The starting design is a nanobody set against a fibronectin type III domain-containing protein from Mucilaginibacter.

Target sequence: MLWLDSIAPNTPRNLVVTRIPTTTSVQLRWEAPLPAKDNEPVYGYVIYRFEGEEKIDIAKPENILHIQYNATPFFMDTTALPGKTYLYVVTAIDRLKNESDRTPTMAAPVQ

Starting design: EVQLVESGGGVVQPGGSLRLSCVASRITIRFLAIAWYRQTPGNQRDWLATIANGDTTIYADSVKGRFTVSRDNAKNTVYLQMNSLRPEDTALYYCRDLDFDYWGQGTLVTVSS

Computed backbone of the complex, before any changes:
């Protein structure tokens, strides 16, 4: 393990982002990635959030909204502000801290 | 090298309409977030609208209801339809790829009587 090239997980699939009409919350749902070549299971997910004008830059840790240390393919963003527009991407991580490529960017729908 | 090229700017009377195009080359825009901005001299670029994956869209309050962003993946093009134009919409309009941070060179829109 220590001498193997790390193989990042595959990207999560089919991210869907929904603004909840009666709250400010944003629901994120996706599908777990297909298994990577090293067959290392998904350990968790990283959820990134951006305002609608921002570059999608996952190299900046300040853009991390949440790190989820379980394989549940769902997250509720309860910190979304009313009147704000947001963009989201999700990555997968394995136990070795390898991070997948990000999903395509999804906008929270306008009510 | 990736290029985004805006076109469709011009001179139009108040209340008129224009459609801007942002044509991409050497990058496929189908899954990217593409945004429109505008800039007047001496000011920062103002964000207007973004189209993201699944053709999901968001708009700045200043243009909501008047501007519509859309995408034609077959033409690798994003459009900005601008209706009910006002003199304050006079600006240089840019498209930008938010995923890889490519910018176009801009197209000028002038709204005057």
């Amino acid at each position: 393990m220590l001498w193997l090239d790390s193989i990042a997980p595959n990207t999560p699939r089919n991210l869907v982002v929904t603004r909840i009409p009666t709250t400010t919350s944003v629901q994120l749902r996706w599908e777990a990635p297909l298994p990577a070549k090293d067959n290392e299971p998904v350990y968790g997910y990283v959820i990134y959030r951006f305002e609608g004008e921002e570059k999608i830059d996952i190299a900046k840790p300040e853009n991390i909204l949440h790190i989820q240390y379980n394989a549940t393919p769902f997250f509720m963003d309860t910190t979304a502000l009313p009147g704000k527009t947001y963009l989201y991407v999700v990555t997968a991580i394995d136990r070795l801290k390898n991070e997948s490529d990000r999903t395509p960017t999804m906008a929270a729908p306008v009510q | 090298e990736v290029q985004l090229v805006e076109s469709g700017g011009g001179v139009v009377q108040p209340g008129g309409s224009l459609r801007l195009s942002c044509v991409a080359s050497r990058i496929t825009i189908r899954f990217l977030a593409i945004a429109w901005y505008r800039q007047t001299p001496g000011n920062q670029r103002d964000w207007l609208a973004t189209i993201a994956n699944g053709d999901t869209t968001i708009y700045a309050d200043s243009v909501k209801g008047r501007f519509t962003v859309s995408r034609d993946n077959a033409k690798n093009t994003v459009y900005l339809q601008m209706n009910s134009l006002r003199p304050e919409d006079t600006a240089l309009y840019y498209c930008r790829d938010l995923d890889f941070d490519y910018w176009g060179q801009g197209t000028l829109v002038t709204v005057s009587s």

Numbering runs sequentially along each chain, not by an antibody scheme. The binder's CDR2 lies along target P104 to A107 and reaches the strand carrying T85 and L87, while CDR1 touches target P104 and T105. Framework residues Y37 and W47, together with CDR3, hold the target loop from G52 to I56, and binder D99 forms a salt bridge with target R102. Plausible as they may seem, all the structures and binding effects here are computed, not measured.

Each variant is compared with the parent sequence, the best design up to that point. Substitutions always refer to the binder.

## Variant 1: T50S

In CDR2, T50 hydrogen-bonds to the backbone of target G52. What happens if serine keeps the hydroxyl but drops the methyl?

Prediction: The effect is negative, and no reliable pose emerges. The methyl may help orient the hydroxyl or fill space beside it.

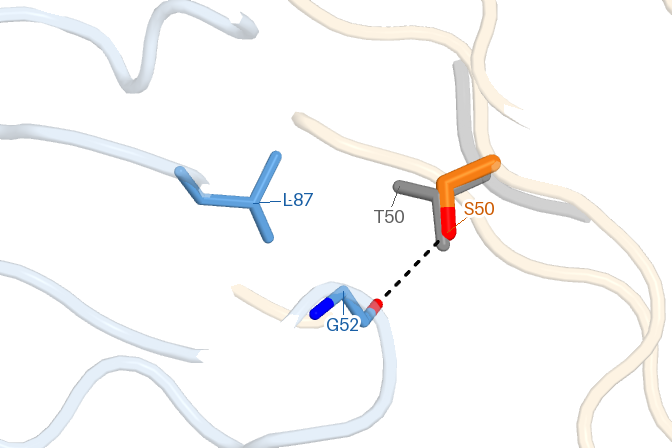
T50S near target G52 and L87, with the old side chain gray, the new one orange and the target's residues blue. Throughout, dashed lines are the polar contacts of just the one model drawn; a bond that most other predictions lack is treated as absent in the text.

## Variant 2: N53L

N53, also in CDR2, rests against target P104 and M106 and shares a backbone hydrogen bond with T105. How does leucine fare here?

Prediction: Leucine is predicted to weaken binding greatly, leaving the pose uncertain. Although the hydrogen bond belongs to the backbone, asparagine may favor the loop shape that presents it.

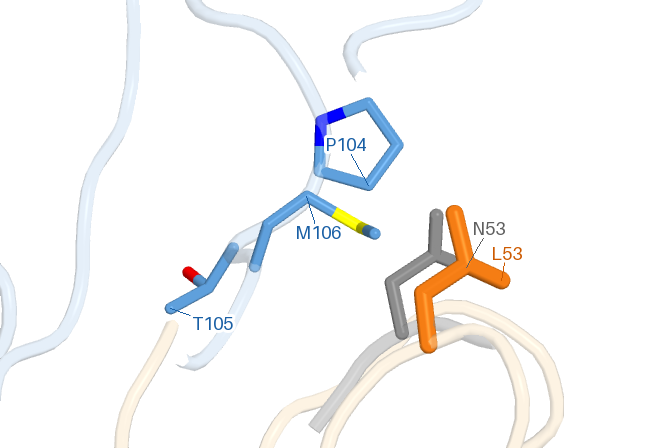
N53L beside target P104, T105 and M106.

## Variant 3: T56V, I58Q

Further along CDR2, T56 touches target A107 and hydrogen-bonds to its backbone, while I58 lies against target G52, T85 and L87. What if the first becomes nonpolar and the second polar?

Prediction: The effect is strongly negative, with no dependable pose. Glutamine may suit the patch around target L87 poorly, but either substitution could be responsible.

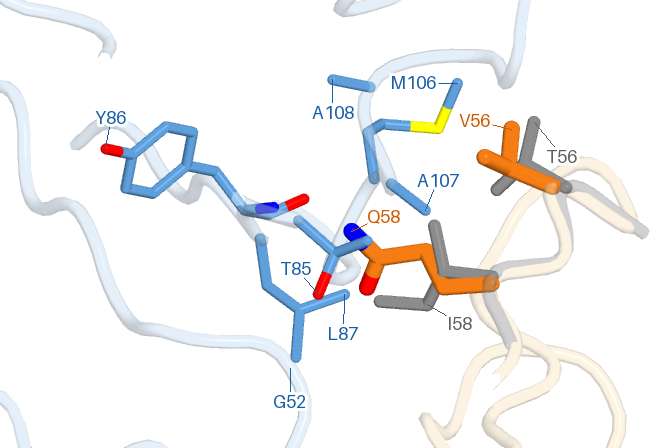
I58Q and T56V laid onto the earlier design's pose, near target T85, L87 and A107.

## Variant 4: N53H, I58P

N53 meets target P104 to M106, and I58 covers target G52, T85 and L87. What do two ring-containing residues do in their place?

Prediction: Binding is predicted to be much weaker, and the model cannot place the binder with confidence. Proline lacks a backbone NH and could distort the strand, though histidine may contribute too.

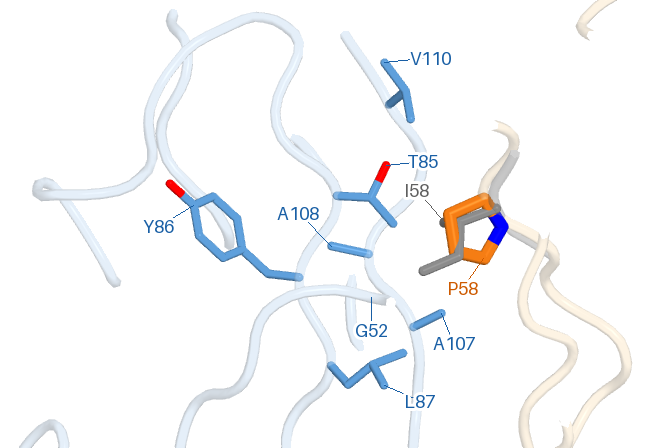
I58P near target G52, T85 and L87.

## Variant 5: N53T

Is another small polar residue interchangeable with N53 against target P104, T105 and M106?

Prediction: Threonine is predicted to weaken binding, and the pose is unresolved. Since leucine also loses, asparagine's particular shape probably matters beyond its polarity.

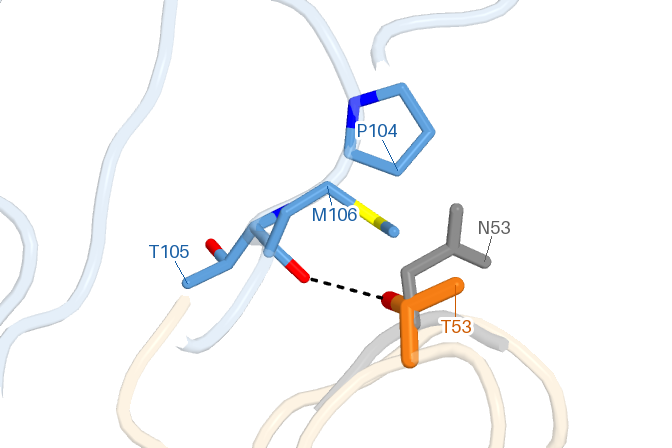
N53T alongside target P104 to M106.

## Variant 6: F31Q, Y59M, R96Q

F31 in CDR1 leans on target P104, Y59 in CDR2 grazes target T85, and R96 in CDR3 hydrogen-bonds to the backbone of target E53. What follows from replacing both rings and the charge?

Prediction: The combined effect is strongly negative, without a trustworthy pose. Losing a ring against the proline could matter, but the substitutions cannot be judged separately.

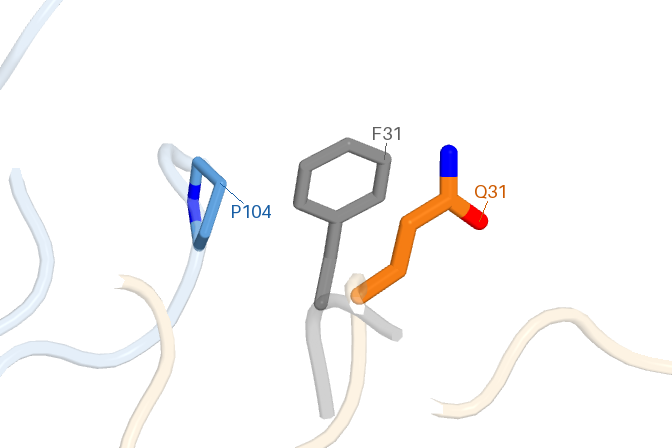
F31Q next to target P104.

## Variant 7: F31Y, T56N, L98E

F31 contacts target P104, T56 holds target A107, and L98 in CDR3 pairs its backbone with target I56. How does a more polar trio perform?

Prediction: It is predicted to weaken binding sharply, and no clear pose forms. One possible cause is the new negative charge near target E53 and E54.

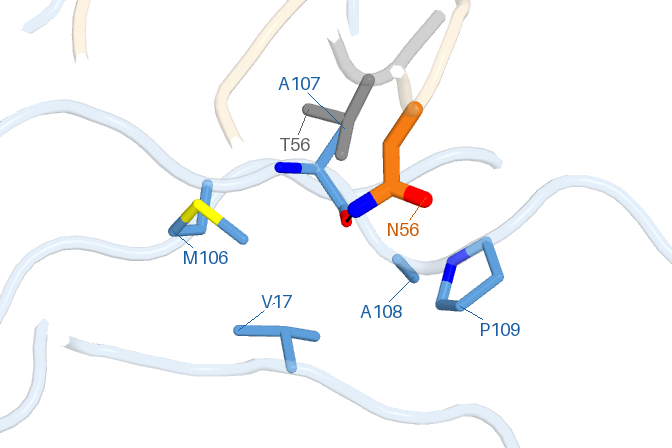
T56N near target M106, A107 and A108.

## Variant 8: I58F

I58 nestles against target G52, T85 and L87. What does a larger hydrophobic side chain bring?

Prediction: The effect is strongly negative, and the binder finds no convincing placement. A rigid phenyl ring is probably too bulky for this space.

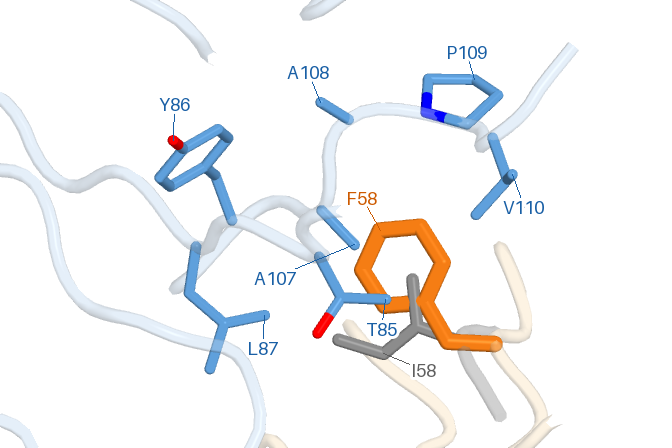
I58F among target T85, Y86, L87 and A107.

## Variant 9: F31H

F31 rests on target P104. How does a smaller, more polar ring compare?

Prediction: Histidine is predicted to strengthen binding, and this variant becomes the parent sequence. H31 still rests on the proline, so the contacts do not explain the gain.

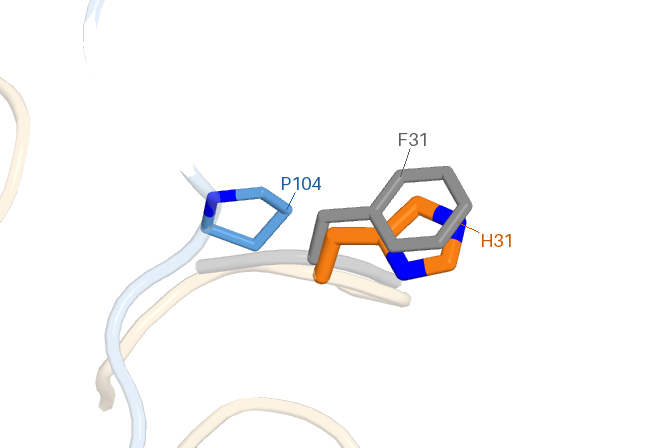
F31H beside target P104.

## Variant 10: G54L, T56G

In CDR2, G54 makes no lasting target contact, whereas T56 touches and hydrogen-bonds to target A107. What if one position gains a side chain and the other loses its own?

Prediction: The effect is positive, and both substitutions enter the parent sequence. L54 now lies against target M106, while G56 only brushes A107. Binder A52 shifts from target T105 to A107, and binder L98 picks up target K55. Hydrophobic contact with the methionine plausibly outweighs the lost hydrogen bond, though neither substitution is tested alone.

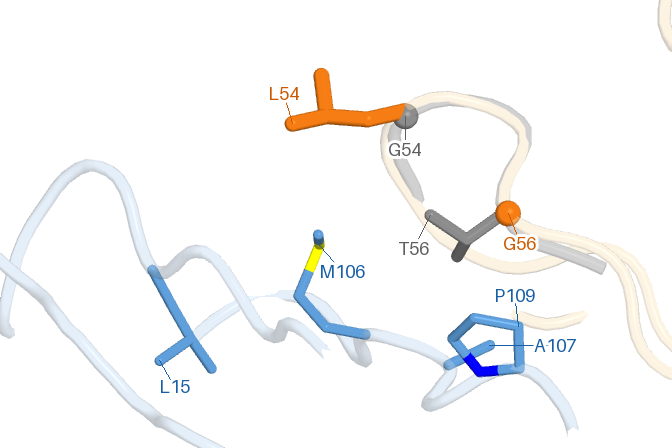
T56G and G54L near target L15, M106, A107 and P109.

## Variant 11: L54A, L98G

L54 covers target M106, and L98 touches target K55 while pairing backbones with I56. What comes of trimming both leucines?

Prediction: The pair is predicted to weaken binding greatly, with no secure pose. Packing is probably lost, and glycine may also loosen CDR3.

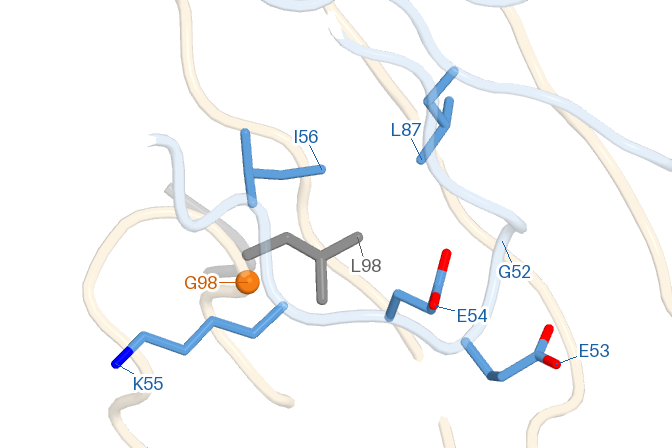
L98G beside the target loop from G52 to I56.

## Variant 12: T28S

T28 in CDR1 has no persistent contact with the target. Does its methyl matter?

Prediction: The effect is neutral, so the parent sequence stays. S28 likewise makes no steady contact. Elsewhere, binder R96 gains a hydrogen bond to the backbone of target E53, and binder D101 loses a salt bridge with target K55.

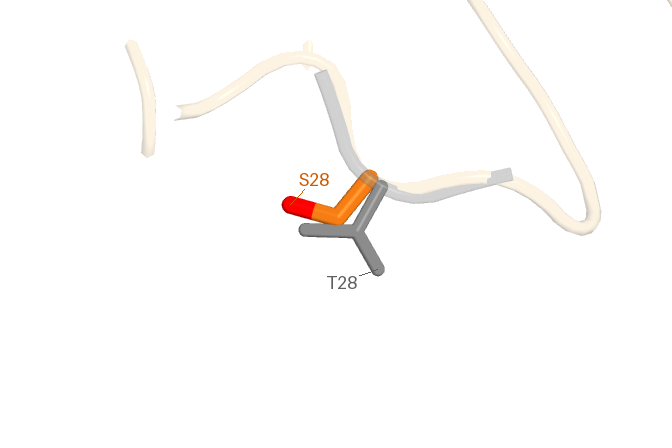
T28S, with no target residue close enough to be drawn.

## Variant 13: N53V, L54F, D99E

N53 and L54 share target M106, with N53 also meeting P104 and T105. D99 in CDR3 forms a salt bridge with target R102 and a hydrogen bond with T105. What happens when all three are reshaped?

Prediction: The effect is strongly negative, and the pose is indeterminate. Losing N53 is a likely contributor, given the earlier single substitutions there.

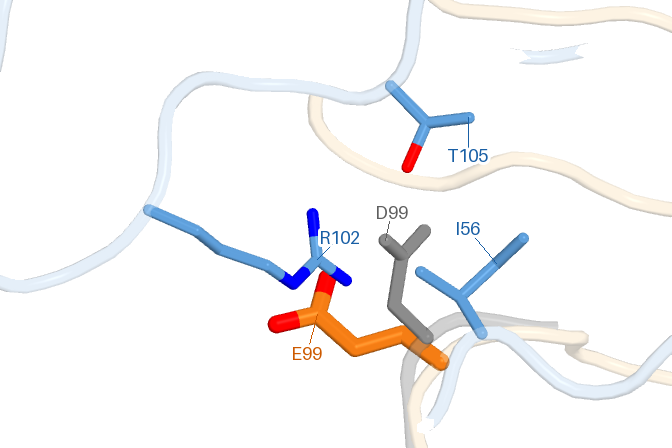
D99E near target I56, R102 and T105.

## Variant 14: H31Y, I58L, D99E

H31 sits on target P104, I58 on target T85 and L87, and D99 between target R102 and T105. How do three chemically related replacements fare?

Prediction: Together they are predicted to weaken binding markedly, with no well-defined pose. Glutamate's extra length or leucine's different branching may spoil the fit, and tyrosine could also play a part.

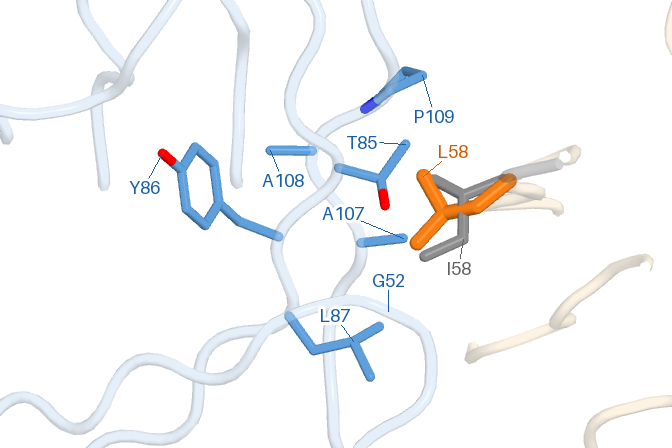
I58L near target T85, L87 and A107.

## Variant 15: I34V, T57V, I58V

I34 in CDR1 and T57 in CDR2 have no steady target partners, while I58 touches target T85 and L87. What does valine do at all three?

Prediction: The effect is positive, and all three join the parent sequence. V34 and V57 still lack steady contacts. V58 keeps target T85 but gives up L87, and binder W47 now reaches T85 too. A smaller residue that retains isoleucine's beta branching may let the surfaces settle together, but the credit cannot be divided.

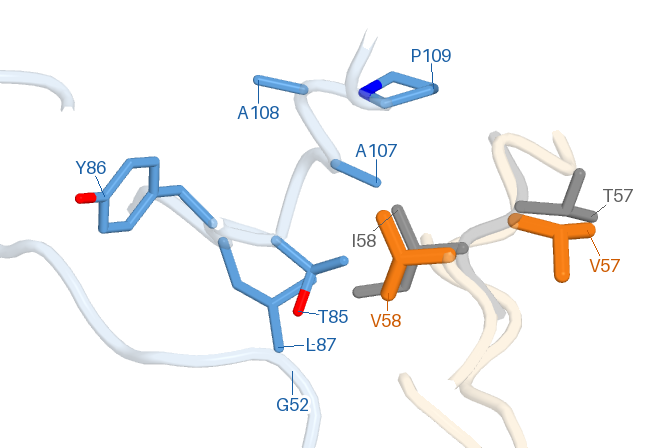
I58V and T57V near target T85, L87 and A107.

## Variant 16: H31N, N53D, G56S

H31 now only skims target P104, and G56 only skims target A107. N53 still engages target P104 to M106. What do three small polar residues offer?

Prediction: They are predicted to weaken binding greatly. Yet N31 rests on target P104, D53 keeps asparagine's contacts, S56 touches target A107 and hydrogen-bonds to its backbone, and binder A52 regains target T105. These contacts do not account for the loss; placing a charge against proline and methionine might.

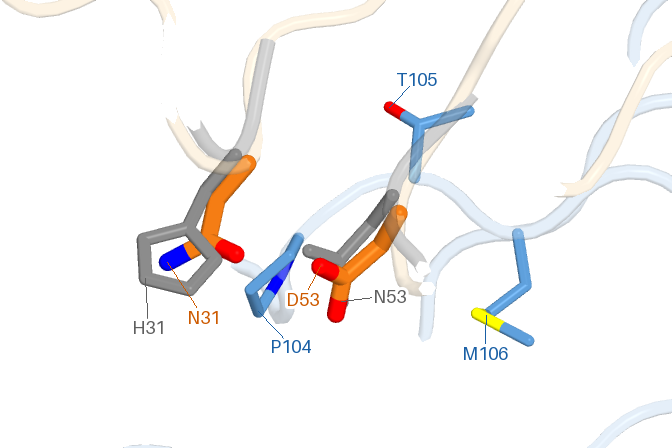
N53D and H31N beside target P104, T105 and M106.

## Variant 17: A33K, A52P, D99I

A33 in CDR1 touches target T105, A52 in CDR2 touches target M106 and A107, and D99 engages target R102 and T105. What follows from changing size, rigidity and charge at once?

Prediction: The effect is strongly negative, and the binder adopts a different pose. K33 hydrogen-bonds to target Y48 and the backbone of target I58, and forms a salt bridge with target E99. Binder I99 lies against target V46, I93 and E99, with a backbone hydrogen bond to target Y69, while P52 has no steady partner. Lysine's bulk and the lost aspartate plausibly disfavor the original site.

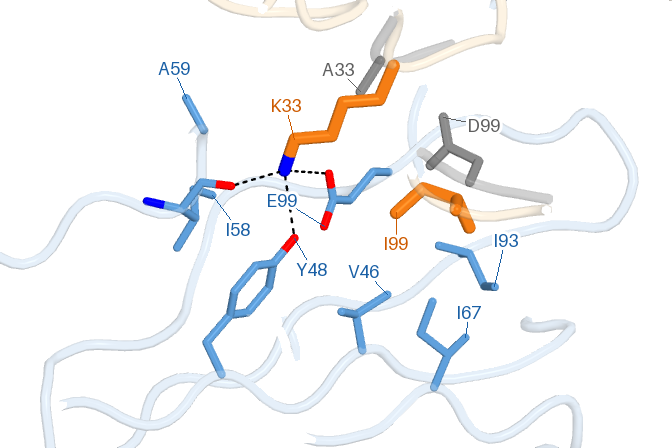
D99I and A33K, with the old binder laid onto the new pose, near target V46, Y48, I93 and E99.

## Variant 18: Y59T, R96Q, D101Q

Y59 grazes target T85, and R96 grazes target E53 and K55. D101 in CDR3 forms a salt bridge with target K55. What if the ring and both charges go?

Prediction: Much weaker binding is predicted, with no credible pose. Losing the salt bridge is a reasonable suspect, though it is not tested in isolation.

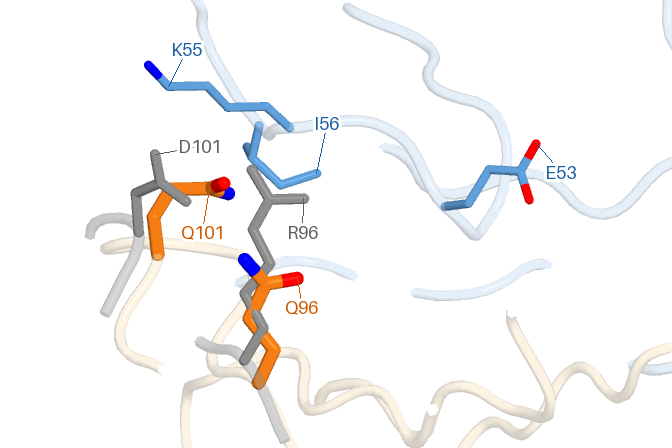
D101Q and R96Q near target E53, K55 and I56.

## Variant 19: G56W

G56 makes only glancing contact with target A107. How does the largest side chain behave here?

Prediction: The effect is strongly negative, and the pose is uncertain. The indole probably crowds the target strand around A107.

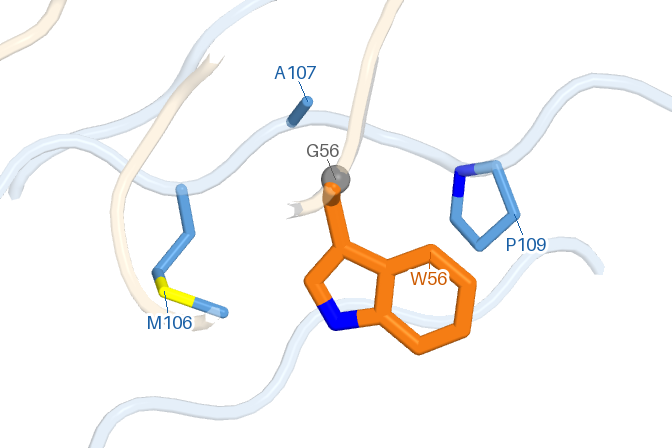
G56W near target M106, A107 and P109.

## What the target wants

The best design is variant 15, which carries F31H, I34V, G54L, T56G, T57V and I58V. It is predicted to bind far better than the starting design, with a confidently modelled interface.

Final design: EVQLVESGGGVVQPGGSLRLSCVASRITIRHLAVAWYRQTPGNQRDWLATIANLDGVVYADSVKGRFTVSRDNAKNTVYLQMNSLRPEDTALYYCRDLDFDYWGQGTLVTVSS

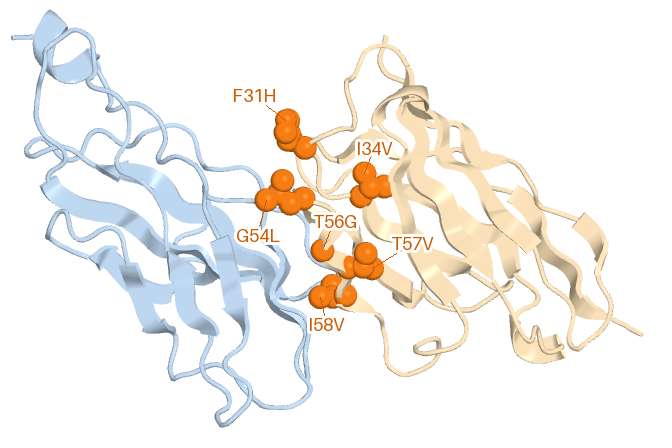
The whole final complex, with the target pale blue, the binder pale orange and the side chains that differ from the start as orange spheres.

The predictions favor a closely fitted CDR2 along target P104 to A107: asparagine at binder position 53, leucine at 54 against the methionine, and little bulk at 52 and 56. They favor compact, beta-branched residues at binder positions 50 and 58, with threonine meeting target G52 and L87 and valine meeting T85. In CDR1, histidine is preferred to phenylalanine at 31, and a small A33 rests on target T105.

Binder Y37, W47 and L98 hold the target loop from G52 to I56 through hydrogen bonds to its backbone, while binder D99 and D101 complement target R102 and K55. The case for keeping these rests on modelled contacts and, for CDR3, combined substitutions. The predictions argue most directly against replacing N53, trimming T50 to serine, or putting large aromatic rings at 56 or 58.